The target, a Streptomyces flavodoxin, poses a problem of mixed chemistry. Its site combines helices and loops in which charged arginines lie beside glycines, whose missing side chains leave backbone exposed. A nanobody must negotiate charge, shape and hydrogen bonding together.

Target sequence: MTRTPGDVATRNFTFVLGSARSGGNTEALARHAAGGLRPDTGRTWLRLHDLPLPEFTEPGPGDGRPAPRGNEKLLLDATLGSTDLVVASPLYWYSVSAATKLYLDYWALWMGLPDVGFRERMRGKTLWAVTAYARGEARDTDPLTGMLRQTADYLGMRWGGALLTRAGRPADLEGDPAVLRRAARFFGDPG

Starting nanobody: QVQLQESGGGVVGPGGSLRLACAFSGRTSSILNIAWFRQTPGEERDFVAAIIMVDGATSYGDFVEGRFTITRDNAKNTVNLQMNFLKPEDTADYYCAAEGLSSTGKTFAYWGQGTQVTVSS

Modelled complex:
């Protein structure tokens, strides 16, 4: 594929890591998937545990909407600056982690920022999910993937799909070459 | 910890060939891919070629135009770059880099020292 003006947009990935601790199987799985991208493809890694947000509250009637600052602004800018957004979350009670859900709740505030144009800027981006789950079946992730797919649909984003694997121990992932090959091909050529 | 060392650079005439080698050591099971980059003074680094360690899939920068081939030698723990039909524009410092599982905020956390390739008549 040649890189000429107006042909194919350059992909730029933001990985939102929702694990409660660093170095877990979900993060490792996301990194294996990223390893299949061309080296010149942009990647931004955001560990939500390292970027705490205040509890989500909606402004009251007549309240102003404060401009994003600090961690919120960093997360907003990285979200908007991507062509591909990857939600890499463990499976907690059939859904994304609390940190991941808090990040998504902040999209509600960002939708209301008139100078940002959040809805318009999210349109056409691809949303992906990456989840390593310790127990159960792949279908136990259906609420997680369903929520993310609905979120993508609502904002006019593309749903890229979900990379899902059972991996309870660190060695489970590294000892499964078929999973690692599937991960390496997950983000594929967009076409 | 992953360590990379390049070799094989040198001076060659236009149309000539060189074979660069990247020896890798340390925690090699954590290496996701190995790539070659090149850089001329005052310019940004260019992607040359990469190989995905798990399945051997390769990719190349557009300027390569079929002239270079990246391969892995499992017996020697090396990744090689065969460079054919060299042009003066290929003159640069060539760097081997590895993407690993460790989170550092950078895609390629491990770099070699570089090896110079000069194409001159």

Every structure and every change in binding described here comes from computation, not measurement. Numbering runs sequentially along each chain rather than following an antibody scheme. Each step mutates the baseline, the best design so far.

What does V54D + D55M do in the binder's CDR2 loop?

Prediction: The variant binds more weakly, with no reliable pose. In the baseline, Val54 rests against target Leu180 and Arg181, while Asp55 lies against Arg181 and forms a salt bridge with Arg185. Putting charge on a greasy contact and removing it from an ion pair could each be costly.

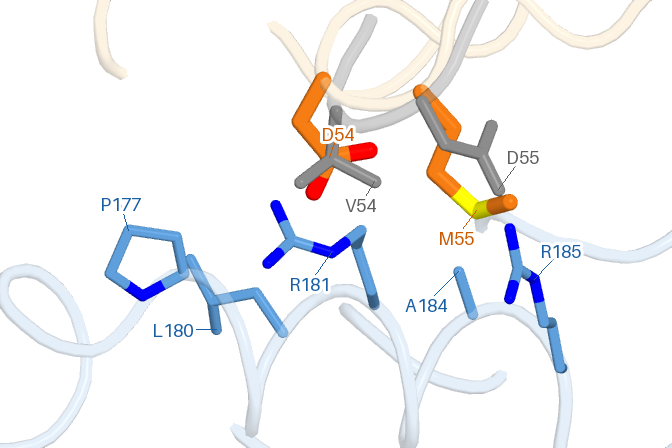
V54D + D55M near target Leu180, Arg181 and Arg185, with old side chains gray, new ones orange and target residues blue. Each close-up shows one of several predicted models, with close polar atoms joined by dashes; the text counts only contacts that most of the models share.

How does CDR3 respond to K106E + T107P?

Prediction: The pair ranks worse, and its placement is uncertain. Binder Lys106 has no lasting target contact, but Thr107 leans on target Arg43. Either the charge reversal or proline's rigid backbone may disturb the loop.

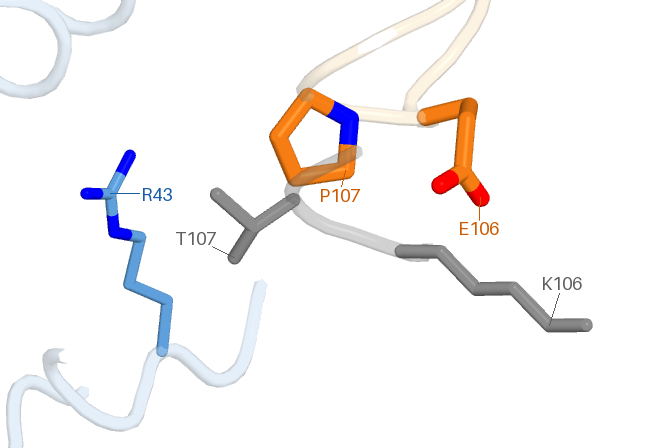
K106E + T107P beside target Arg43.

What follows from V54P + S103I, in CDR2 and CDR3?

Prediction: Binding is weaker, and no dependable pose emerges. Proline may distort the loop holding binder Val54 against the target helix. Ser103 only grazes target Glu27, Arg31 and Arg47, charged surroundings that may suit isoleucine poorly.

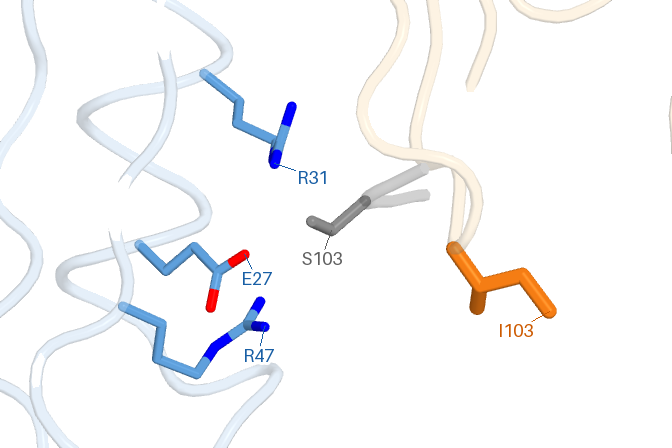
S103I near target Glu27, Arg31 and Arg47.

What is the effect of L101V + T107G in CDR3?

Prediction: This variant scores below the baseline and has no settled pose. Binder Leu101 contacts target His32, and Thr107 contacts Arg43. Both replacements are smaller and may fall short of those partners.

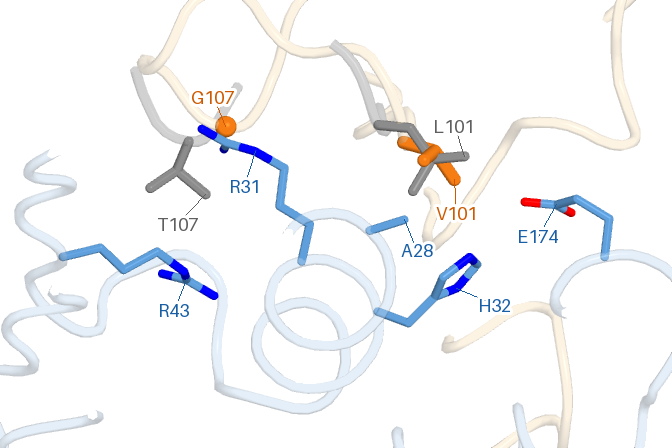
L101V + T107G with target Arg31, His32 and Arg43.

How does the CDR3 mutation F108R fare?

Prediction: It binds far more tightly and becomes the baseline. Binder Phe108 sits against target Pro39, whereas Arg108 finds no consistent partner, so its own contacts do not explain the gain.

Elsewhere, binder Leu101 now touches target Arg31, and Thr107 leaves Arg43 to hydrogen-bond with Arg31. Framework Tyr60 loses its backbone hydrogen bond to target Arg38. The benefit may come from CDR3 settling differently against the helix.

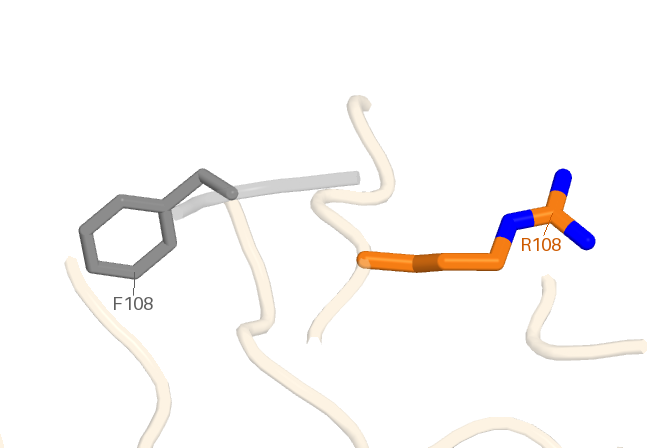
F108R, with no target residue close enough to be drawn.

What happens with T104S + T107I in CDR3?

Prediction: The complex is strongly destabilized, leaving the pose unresolved. Binder Thr104 merely brushes target Gly23, and serine keeps its hydroxyl. Isoleucine cannot reproduce Thr107's side-chain hydrogen bonding, making the contact with target Arg31 the likelier casualty.

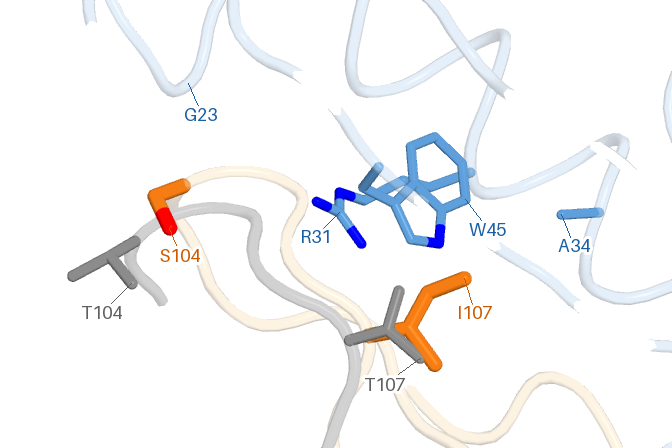
T104S + T107I near target Gly23 and Arg31.

And T107I alone?

Prediction: It also ranks far worse, again without a reliable pose. This mutation is therefore enough to cause a large loss. Isoleucine branches as threonine does but is larger and nonpolar, suggesting that a small polar group better suits the space beside target Arg31.

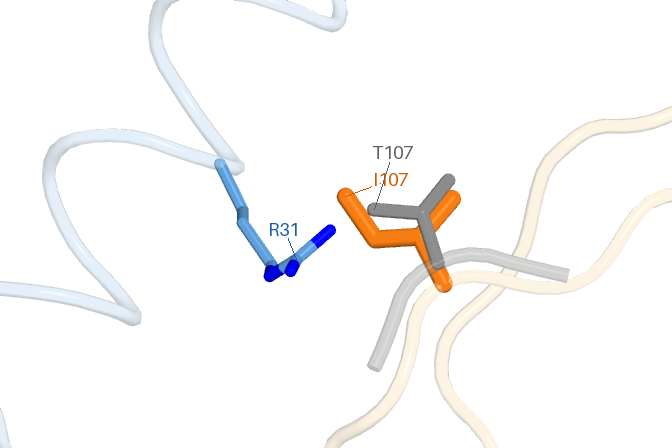
T107I beside target Arg31.

What does V54D do by itself in CDR2?

Prediction: Binding is much weaker, and the nanobody cannot be placed with confidence. Aspartate might seem a natural partner for target Arg181, but binder Val54 also covers Leu180. The spot appears to call for nonpolar packing, where burying a carboxylate is expensive.

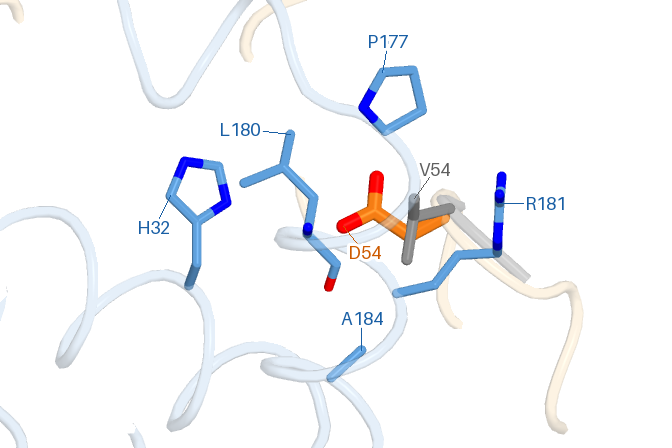
V54D facing target Leu180 and Arg181.

How does I52M compare, also in CDR2?

Prediction: It scores far below the baseline, with no trustworthy pose. Binder Ile52 lies on target Gly36, directly against the helix backbone. Methionine is hydrophobic too, so the loss suggests that isoleucine's compact, branched shape matters.

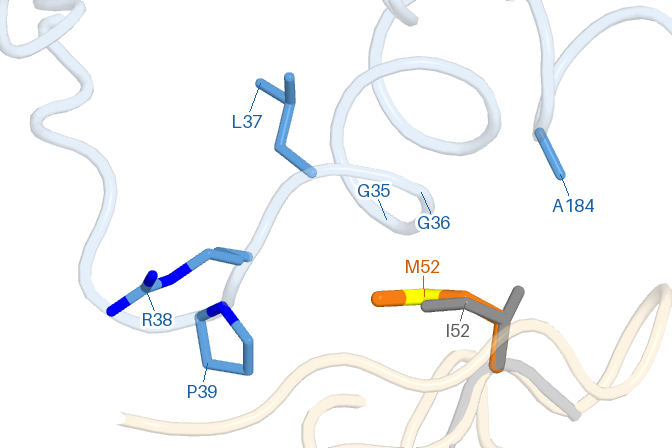
I52M near target Gly35 and Gly36.

What comes of A57R + G105S, in CDR2 and CDR3?

Prediction: The pair binds better and is carried forward. Binder Ala57 has no steady partner, but Arg57 hydrogen-bonds to the backbone of target Ala184 and lies along Arg185 despite their like charges. Ser105 touches target Trp45, replacing Gly105's backbone hydrogen bond to Arg31.

Binder Ser102 and Ser103 gain backbone hydrogen bonds to target Arg31 and Arg47, respectively. Leu101 and Thr107 lose their Arg31 contacts, so Thr107's hydrogen bond is not indispensable. This step alone cannot divide the credit between the mutations.

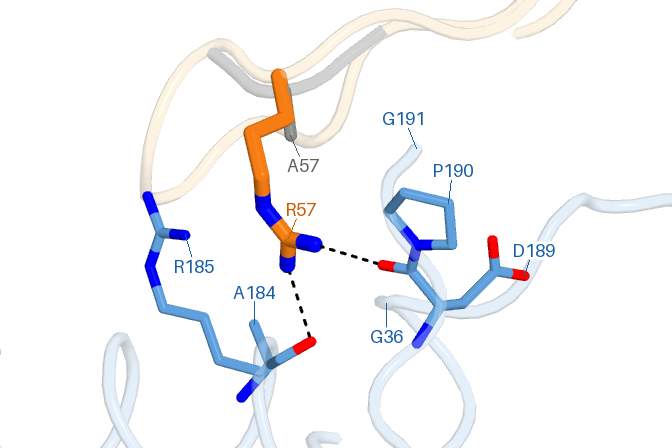
A57R with target Ala184 and Arg185.

Where does R57Q leave the design?

Prediction: It binds worse. Binder Gln57 keeps neither the hydrogen bond to target Ala184 nor the packing on Arg185, and Ser103 loses its bond to Arg47. Arginine's reach and hydrogen bonding seem to outweigh the nearby like charge.

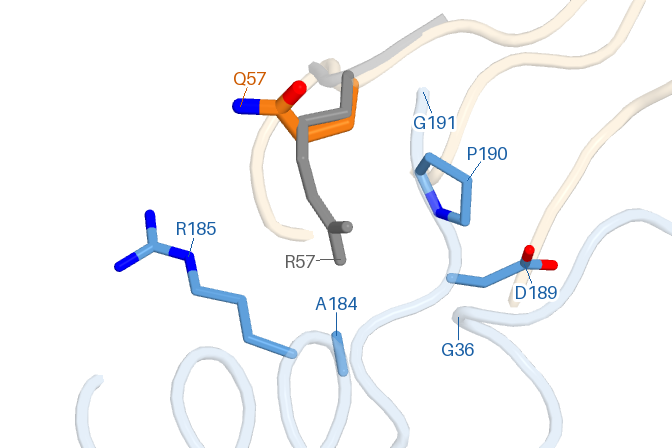
R57Q near target Ala184 and Arg185.

What does E99D + T104W do in CDR3?

Prediction: The variant ranks far worse and yields no dependable pose. In this baseline, binder Glu99 forms a salt bridge with target Arg43, which the shorter aspartate may not reach. Thr104 only skims target Arg31 and Arg47, where tryptophan could be too bulky.

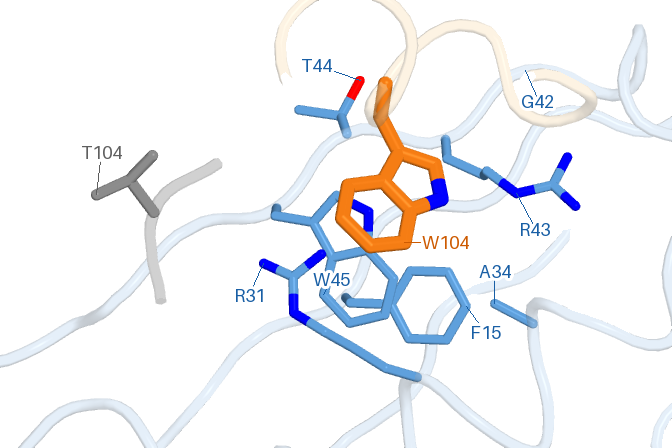
T104W near target Arg31, Arg43 and Trp45.

How does A50M + L101F, in CDR2 and CDR3, affect the interface?

Prediction: It stabilizes the complex and becomes the baseline. Binder Ala50 touches only target Pro39, while Met50 spans Leu37, Arg38 and Pro39. Leu101 touches His32, while Phe101 covers Ala28, Arg31 and His32. Both larger side chains plausibly fill spare room, though neither is tested alone.

Binder Ser105 also gains a hydrogen bond to target Gly23's backbone and packing against Gly23 and Glu27. Binder Ala35 loses touch with Pro39, and the backbone bonds from Ser102 and Ser103 disappear.

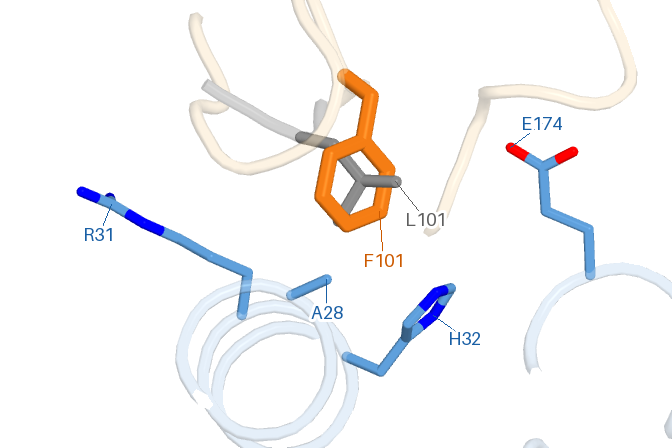
L101F against target Ala28, Arg31 and His32.

What is the outcome of I52Q in CDR2?

Prediction: It binds far more weakly. Binder Gln52 hydrogen-bonds to the backbone of target Gly35 but gives up Ile52's packing on Gly36. Taken with the methionine result, this suggests that a close, branched fit is worth more here than a hydrogen bond.

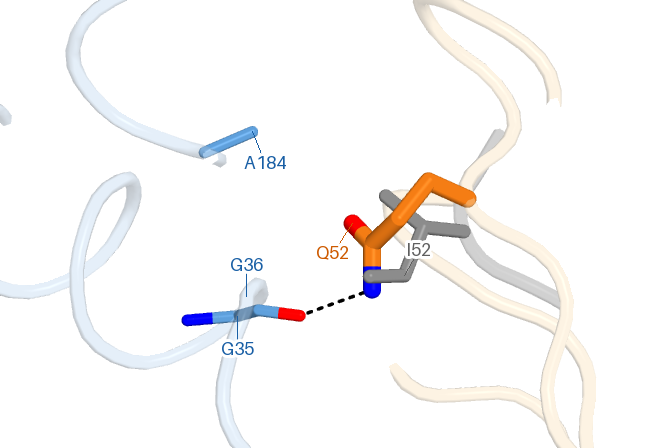
I52Q beside target Gly35 and Gly36.

What about the CDR3 charge reversal E99K?

Prediction: The complex is greatly destabilized, and its pose is uncertain. Binder Glu99 now only grazes target Gly35, so direct contacts do not account for the loss. Lysine may be repelled by the arginine-rich site or may unsettle the loop.

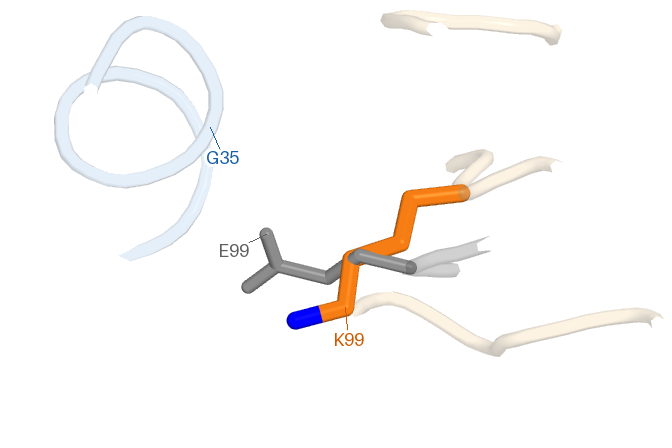
E99K near target Gly35.

How does CDR2 take R57G + S59Q?

Prediction: The pair scores below the baseline. Binder Ser59 scarcely reaches target Arg38, whereas Gln59 rests against it and hydrogen-bonds to Gly36's backbone. Binder Ala35 also regains Pro39. However, Gly57 loses arginine's contacts with target Ala184 and Arg185, and Ser105 lets go of Gly23. Given R57Q, removing the arginine is the likelier cause.

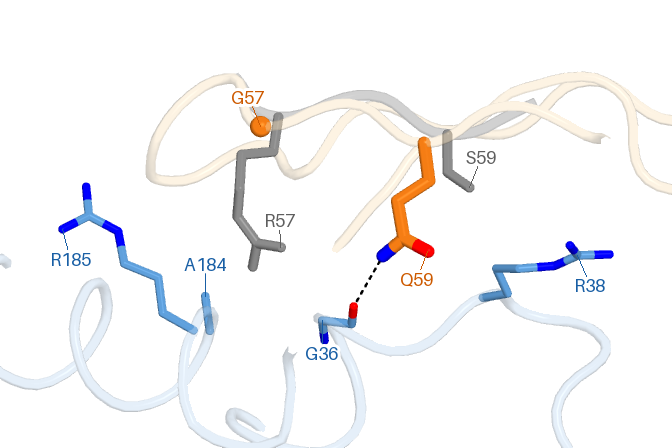
R57G + S59Q with target Gly36, Arg38, Ala184 and Arg185.

The best design overall carries A50M + A57R + L101F + G105S + F108R. It is predicted to bind far better than the starting nanobody, with a confidently modelled interface.

Final nanobody: QVQLQESGGGVVGPGGSLRLACAFSGRTSSILNIAWFRQTPGEERDFVAMIIMVDGRTSYGDFVEGRFTITRDNAKNTVNLQMNFLKPEDTADYYCAAEGFSSTSKTRAYWGQGTQVTVSS

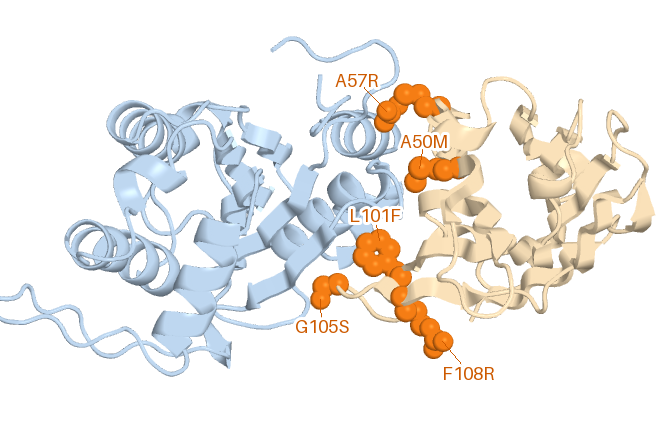
The final complex, with the target pale blue, the binder pale orange and side chains that differ from the start as orange spheres.

For this target, the predictions favor nonpolar packing supported by well-placed polar groups. Along target Ala28 to Gly36, they favor binder Leu32 and Phe101 on the helix face, Asn33 bonded to Gly35's backbone, and branched Ile52 on Gly36. Around target Pro39, binder Met50 joins framework Phe37 and Phe47 as a hydrophobic cover. Target Leu180 to Arg185 is best served by nonpolar Val54, acidic Asp55 and long Arg57. In CDR3, the favored choices are small polar Ser105 and Thr107 near target Arg31, along with Glu99 and Arg108, which matter without close contacts. Support for Met50, Phe101 and Ser105 comes only from paired mutations.

The predictions argue against aspartate at binder position 54, methionine or glutamine at 52, shorter side chains at 57, lysine at 99 and isoleucine at 107.